# Mutating a minibinder against O-acetyl-ADP-ribose deacetylase

The target is O-acetyl-ADP-ribose deacetylase.

Target sequence: MDGAIHRAGGPQILQECKEIRARQGGCPTGAAVITGGGRLKASYVIHTVGPVWSGGDNREDELLRSAYWNSLALARERGIRTVSFPSISTGVYHFPVERAARIAVQTVLDFTREHEFEEIRFVLFDGRTHRSFEEAMEELAPV

Starting binder: MTEEERKEYEELFAEIMEELAKDKNHVFVLPENEDFEDYGQIQFAKAKRNGYKMIRLKGLGKNKKPKVFSEKR

A model of the two together, with the target as the first chain:
């Protein structure tokens, strides 16, 4: 199955994902893997699986945190200093946006207390999501 | 979602990836399903032409005080 990013990045990203899937049986929810960038100018792409929201009683908070944490850990292992995230699981996976924003921000702050990065970015596609992340930053980031 | 809306979303996403790829020490995190077959986590139900907004954290590391920058595109 071919998605938009795999079309833009060319067949190599998809081929690497297929090889990883064959080797380990997919990617469990909360896990992350890394591939090369293919035709994209970025050296790498990190792929992660966030949880599907089902009411909050199926460890969705822990799994969302794990998706962010493991992505940061992979970036650190490769010496990557700038990481860009979308809002994981808040689209078709229906994670409540305000809750997800707090988890994302808290996880980045927790991880980066012990591991240096030049910059972490959240790339957000609507005003509600952007406001939710701003509010999480105001709540959780030290002044 | 129409085919035109999907193509528009794909073009916006490709523009974001090109901008983010200007620094080879930079990675973008792509949400996927367990089989790496689609972009379900970053797909909006309706493609929007409003662009994207970015929140940037700098000053990250041990004994550092993070700085938050919020910007629009």
């Amino acid at each position: 199955m071919d998605g938009a990013i795999h079309r833009a990045g060319g067949p190599q990203i998809l081929q690497e994902c297929k090889e990883i899937r064959a080797r380990q049986g997919g990617c469990p929810t909360g896990a992350a893997v890394i591939t090369g960038g293919g035709r994209l100018k970025a050296s790498y792409v990190i792929h992660t699986v966030g949880p599907v929201w089902s009411g909050g009683d199926n460890r969705e908070d822990e799994l969302l945190r794990s998706a962010y944490w493991n992505s940061l850990a992979l970036a650190r292992e490769r010496g990557i200093r700038t990481v860009s995230f979308p809002s994981i699981s808040t689209g078709v996976y229906h994670f409540p946006v305000e809750r997800a924003a707090r988890i994302a921000v808290q996880t980045v702050l927790d991880f980066t207390r012990e591991h240096e990065f030049e910059e972490i970015r959240f790339v957000l596609f609507d005003g509600r999501t952007h406001r939710s992340f701003e509010e999480a930053m105001e709540e959780l980031a030290p002044v | 979602m129409t085919e035109e809306e999907r193509k528009e979303y794909e073009e916006l996403f490709a523009e974001i990836m090109e901008e983010l790829a200007k620094d080879k020490n930079h990675v973008f995190v792509l949400p996927e399903n367990e089989d790496f077959e689609d972009y379900g986590q970053i797909q909006f139900a309706k493609a929007k032409r409003n662009g994207y907004k970015m929140i940037r954290l700098k000053g990250l590391g041990k004994n550092k005080k993070p700085k938050v920058f919020s910007e629009k595109r």

All structures and binding effects here are computed, and none has been tested by experiment.

## Trial 1: Q41→M/K46→L

Binder residues Q41 and K46 lie in helix 2, and neither holds a steady contact with the target. The predicted verdict on Q41→M/K46→L is a greatly improved binder.

M41 now rests against target A4, and L46 against target F125. Nonpolar side chains probably cover these surfaces better than polar ones, though their separate contributions are unknown. This variant becomes the baseline.

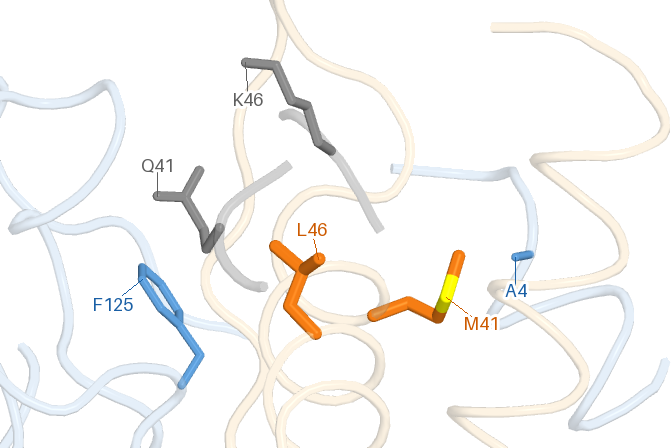
Q41→M/K46→L near target A4 and F125, with the old binder overlaid on the new pose, old side chains in gray, new ones in orange and target residues in blue. Only one of the repeated predictions is pictured each time, with dashes for its possible hydrogen bonds; the description keeps to bonds found in a majority of the models.

## Trial 2: I16→T/M54→G

Binder I16, in helix 1, grazes target V123, while M54, in strand 2, lies against target R121 and V123. There is reason to expect that I16→T/M54→G makes binding neither stronger nor weaker.

T16 has no lasting contact, and G54 only brushes its target neighbors, so both original side chains seem dispensable. The baseline stays.

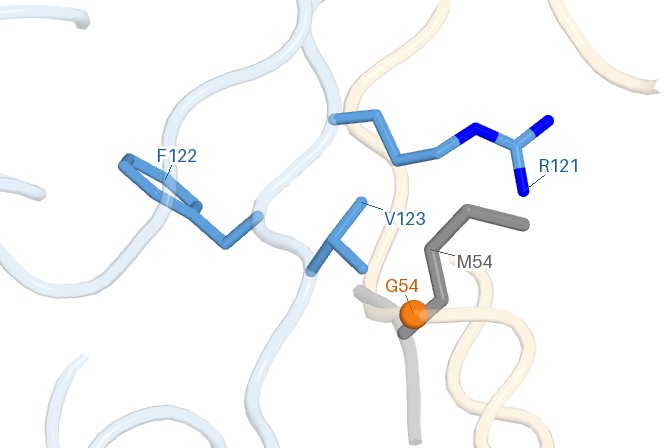
M54→G beside target R121, F122 and V123.

## Trial 3: N25→I/V27→K/F44→M

Binder loop residue N25 pairs its backbone with target R81 and T82. V27, in strand 1, nestles among target Y44, V45, I46, I80 and V83, and the binder's F44 covers target S84, F85, P86 and V123. Modeling N25→I/V27→K/F44→M suggests much poorer binding.

The pose shifts, positions 25 and 27 lose their backbone hydrogen bonds, and M44 hardly reaches the target. K27 moves to target F85 and P86, plausibly because a nonpolar pocket cannot accommodate its charge. The mutations are discarded.

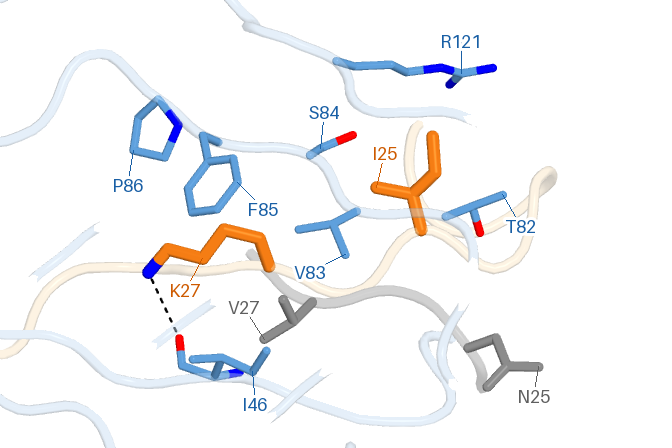
V27→K/N25→I with target I46, T82, V83, F85 and P86, the old binder overlaid on the new pose.

## Trial 4: L20→W/N25→L/H26→I

Binder L20, in helix 1, contacts target R121 and V123. N25 pairs with target R81 and T82, and H26 touches target T82 and hydrogen-bonds to S84. When evaluated, L20→W/N25→L/H26→I is predicted to hurt binding severely.

W20 still meets target V123, but L25 occupies the pocket that held binder V27, and I26 pairs with target Y44 and I46. Strand 1 appears to have slipped out of register. The baseline is retained.

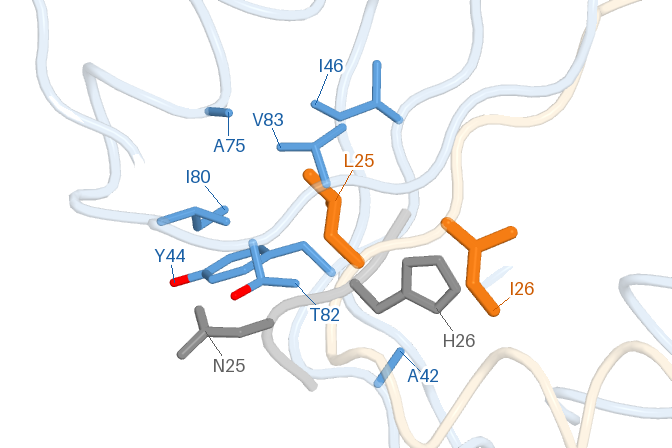
N25→L/H26→I among target A42, Y44, I46, I80 and V83, the old binder overlaid on the new pose.

## Trial 5: E10→N/E18→S/L30→K

In binder helix 1, E10 and E18 form salt bridges with target R7 and K41, respectively. L30, in strand 1, leans on target I5 and V45. Following E10→N/E18→S/L30→K, the binder is expected to bind far less tightly.

Both salt bridges vanish, and K30 keeps only its backbone bonds to target I46 and T48. Any of these losses could contribute, and none of the mutations is kept.

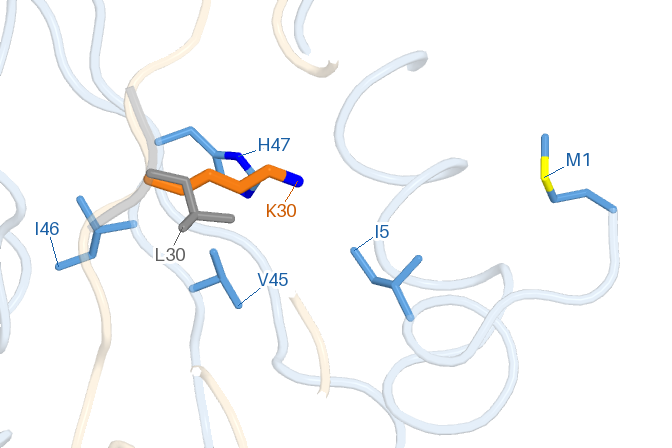
L30→K near target I5, V45 and I46.

## Trial 6: A21→G/N25→Y/V29→M

Binder loop residues A21 and N25 meet target K41 and the R81–T82 backbone, respectively. V29, in strand 1, sits among target I46, T48, S71 and F85. All told, the A21→G/N25→Y/V29→M variant is predicted to bind more weakly.

M29 extends its contacts to target P86, but G21 makes only glancing contact and Y25 loses the backbone pairing. A wider reach at one position does not seem to offset a loosened loop. The baseline stands.

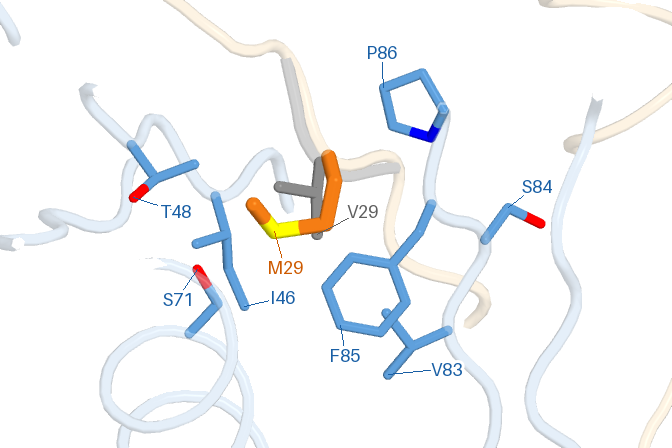
V29→M among target I46, T48, S71, F85 and P86.

## Trial 7: L30→F/F44→H

Binder L30 touches target I5 and V45, while F44, in helix 2, covers target S84–P86 and V123. The computed verdict on L30→F/F44→H is a badly impaired binder.

F30 retains target I5 but loses V45, and H44 turns to target D126. The more polar histidine may be a poor cover for the largely nonpolar patch it leaves. The pair is dropped.

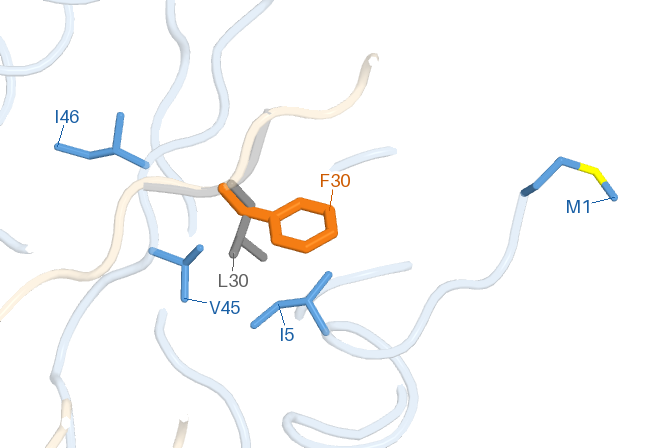
L30→F near target I5, V45 and I46.

## Trial 8: R6→L/G40→Y/F44→E

Binder R6, in helix 1, lies near the like-charged target R7. In helix 2, G40 has no steady contact and F44 covers the patch around target P86. R6→L/G40→Y/F44→E can be expected to make binding much weaker.

L6 and E44 hold no lasting contacts, and Y40 just skims target I5. Losing the phenylalanine probably outweighs any relief of charge repulsion. The baseline is unchanged.

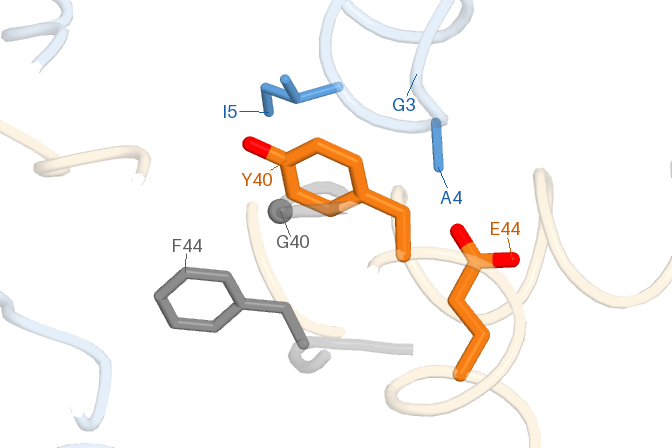
F44→E/G40→Y shown with target G3, A4 and I5, the old binder overlaid on the new pose.

## Trial 9: E32→Y/K53→S/S70→T

Binder loop residue E32 hydrogen-bonds to target H47, T48 and Y93. K53, in strand 2, lies along target D126, G127 and H130, and S70, in strand 3, bonds to target H130 and E134. Modeling E32→Y/K53→S/S70→T suggests better binding.

Y32 keeps the backbone bond to target T48, rests on V49 and hydrogen-bonds to R21. S53 gains a hydrogen bond to target H130, which T70 also touches. Tyrosine may suit its site by offering both a ring and a hydroxyl, but the credit cannot be divided. This variant becomes the baseline.

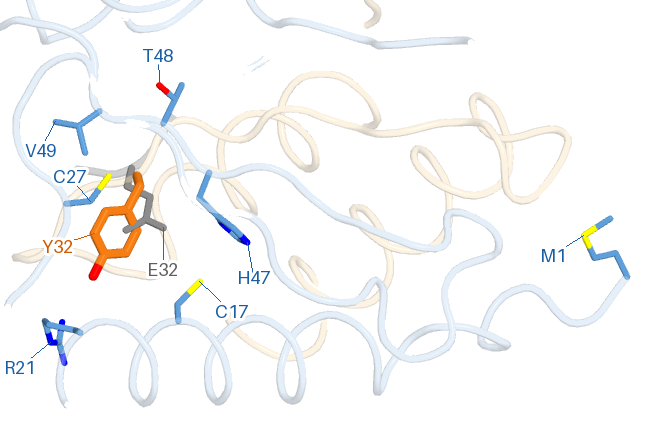
E32→Y among target R21, H47, T48 and V49.

## Trial 10: E37→D/L57→R

Binder loop residue E37 forms a salt bridge with target R21, and L57, in strand 2, fits against target F122 and M137. Evaluation predicts that E37→D/L57→R hurts binding greatly.

The shorter D37 trades its salt bridge for bonds to the target's M1 and D2 backbone. R57 loses target F122, probably because its charge suits that nonpolar site poorly. Neither mutation is kept.

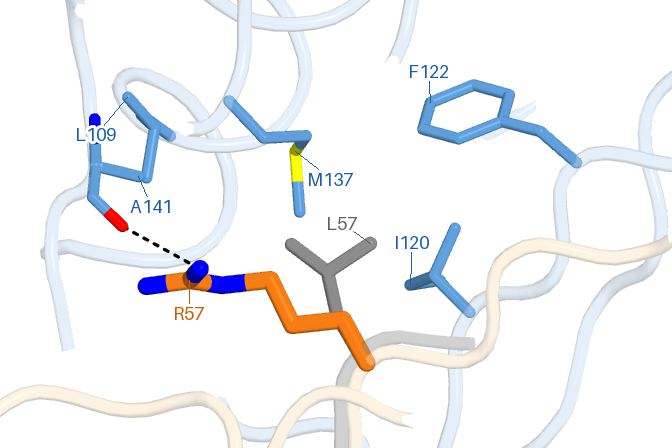
L57→R near target I120, F122 and M137.

## Trial 11: M54→W/R56→H

In binder strand 2, M54 touches target V123, and R56 forms a salt bridge with target E119 near the like-charged R121. Following M54→W/R56→H, the binder is predicted to bind less tightly.

W54 adds contact with target R121, while H56 exchanges the salt bridge for a hydrogen bond. The lost charge pair may be responsible, although tryptophan's bulk cannot be excluded. The baseline holds.

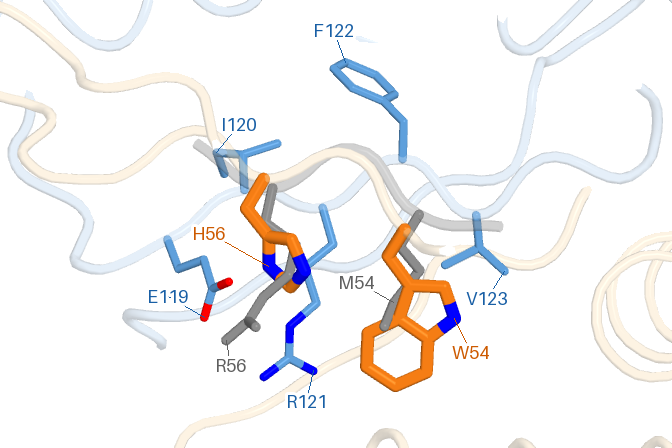
R56→H/M54→W beside target E119, R121 and V123.

## Trial 12: P31→D/K58→S/V68→K

Binder P31, in strand 1, rests on target P86, and K58, in strand 2, on target E119. V68, in strand 3, has no steady contact. All told, P31→D/K58→S/V68→K leaves predicted binding about the same.

D31 meets target I88 and bonds to the S89 backbone, S58 grazes target E118, and K68 reaches target M137. Gains and losses may cancel, and the baseline stays.

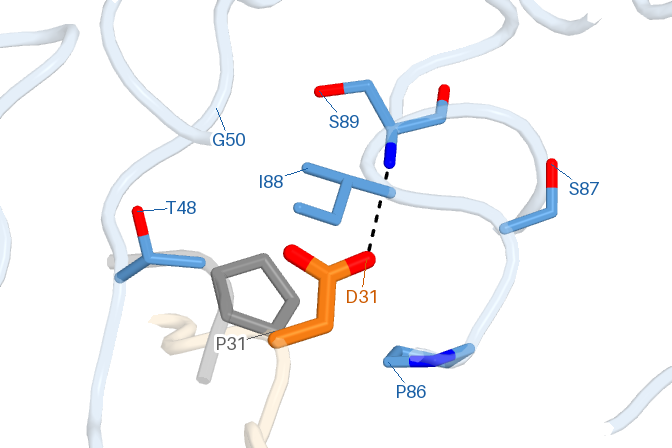
P31→D near target P86, I88 and S89.

## Trial 13: L57→A/L60→K

Binder L57 contacts target F122 and M137, and L60, in the following loop, tucks among target T112, F117, E119 and I120. The modeled verdict on L57→A/L60→K is a severely impaired binder.

A57 keeps only its backbone bond to target I120, and K60 merely brushes target T112 and E116. Alanine is probably too small and lysine too polar to replace these leucines. The pair is discarded.

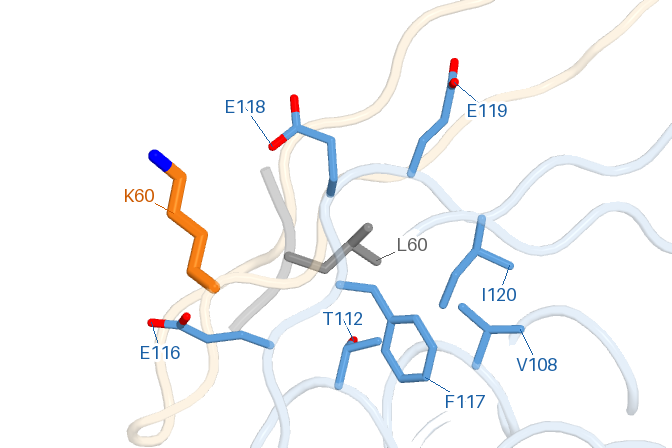
L60→K near target T112, E116, F117 and I120.

## Trial 14: F13→L/A21→I/Y32→R

Binder F13, in helix 1, has no steady contact, A21 grazes target K41 and A42, and Y32 engages target R21 and V49. There is reason to expect that F13→L/A21→I/Y32→R makes binding far weaker.

L13 gains target I5, and I21 lies against target L40–A42. However, R32 exchanges target R21 and V49 for H47, and binder E18 loses its salt bridge. A positive charge near target R21 may be unfavorable, but the contacts alone do not explain so large a drop. The baseline remains.

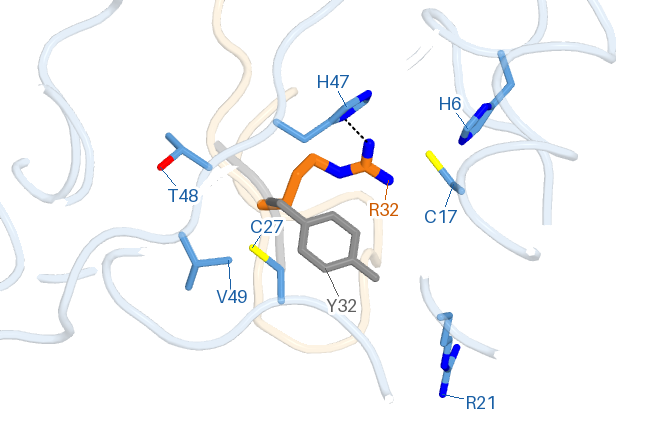
Y32→R among target R21, H47, T48 and V49.

## Trial 15: Y32→S/G40→A/Q43→A

Binder Y32 spans target R21 and V49. In helix 2, G40 has no lasting contact and Q43 skims target F125. Modeling Y32→S/G40→A/Q43→A suggests poorer binding.

A43 settles against target F125 and A40 adds no contact, while S32 retains only the backbone bond to target T48. Serine is probably too short to do the tyrosine's work. These mutations are not adopted.

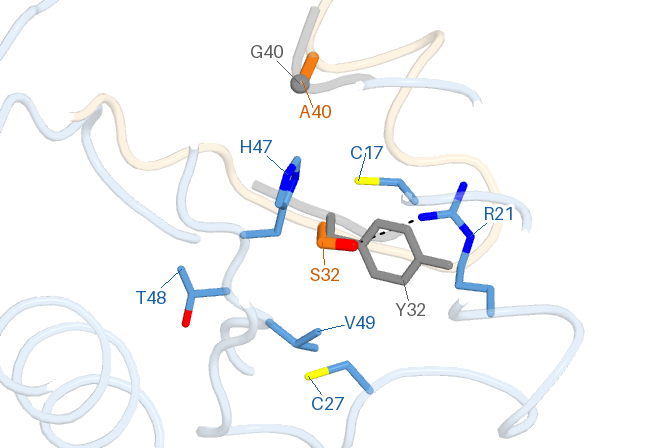
Y32→S/G40→A shown with target R21, T48 and V49.

## Trial 16: L30→Y/R56→Q

Binder L30 touches target V45, and R56 pairs its charge with target E119. On evaluation, L30→Y/R56→Q is predicted to hurt binding.

Y30 contacts target I5 instead of V45, and Q56 lies against target R121 with no salt bridge. Both losses echo earlier trials, so either may matter. The baseline is retained.

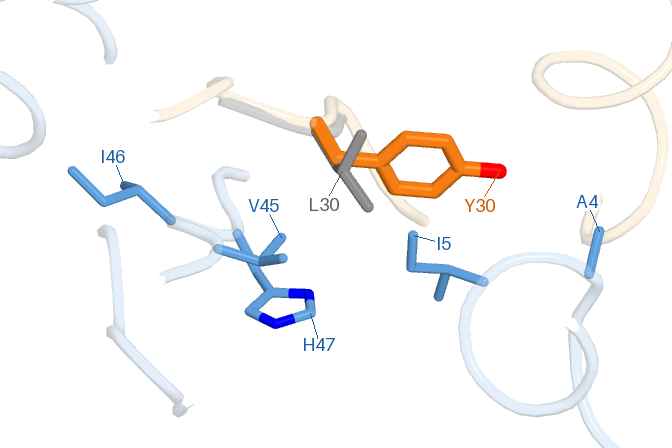
L30→Y near target I5, V45 and I46.

## Trial 17: M17→F/H26→T

Binder M17, in helix 1, grazes target L40, and H26, in strand 1, touches target T82. Following M17→F/H26→T, the binder is expected to bind about as tightly as the baseline.

F17 spreads over target L40, A42 and V45, and T26 preserves the contact with target T82. Losses elsewhere, including binder E18's salt bridge, may offset the added packing. The baseline stays.

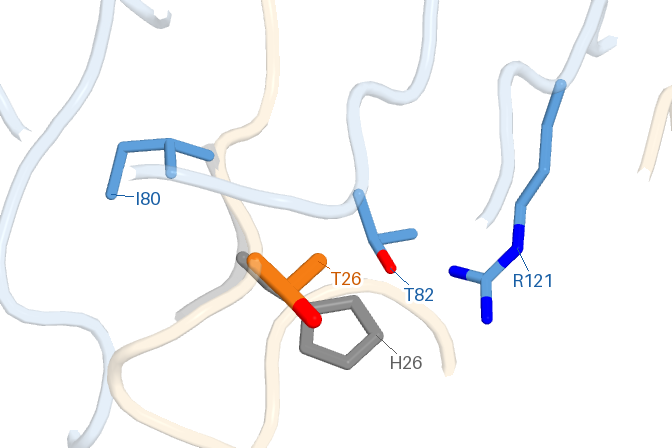
H26→T near target I80, T82 and R121.

## What the target wants from a binder

The best design comes from trial 9 and carries Q41→M/K46→L/E32→Y/K53→S/S70→T. It is predicted to bind far better than the starting binder.

Final binder: MTEEERKEYEELFAEIMEELAKDKNHVFVLPYNEDFEDYGMIQFALAKRNGYSMIRLKGLGKNKKPKVFTEKR

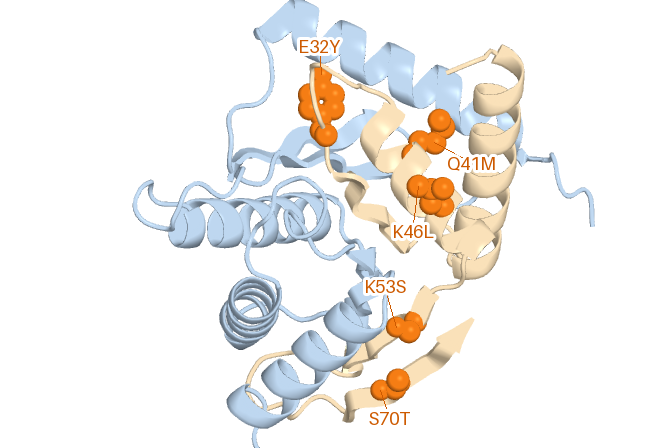
The whole final complex, with the target in pale blue, the binder in pale orange and side chains that differ from the start as orange spheres.

The predictions favor two binder strands paired with the target's backbone: strand 1 with target T82–S84 and I46–T48, and strand 2 with target I120–L124. Nonpolar side chains at binder V27, V29, L30, I55, L57 and L60 anchor these segments, and F44 covers target P86, V123 and F125. Methionine and leucine at binder positions 41 and 46 are favored as a pair, although neither keeps a steady target contact in the final model.

Around this core, the models favor binder Y32 by target R21 and V49, small hydroxyl side chains at 53 and 70 by target H130, and R56 opposite target E119. Acidic binder residues E18 and E37 complement target K41 and R21. Binder positions 16, 17, 31, 58 and 68 appear more tolerant.

The predictions disfavor charge at binder positions 27, 30, 44, 57 and 60, aromatic rings at 30, and hydrophobic replacements for N25. Because every trial combines mutations, these preferences for individual positions remain inferences.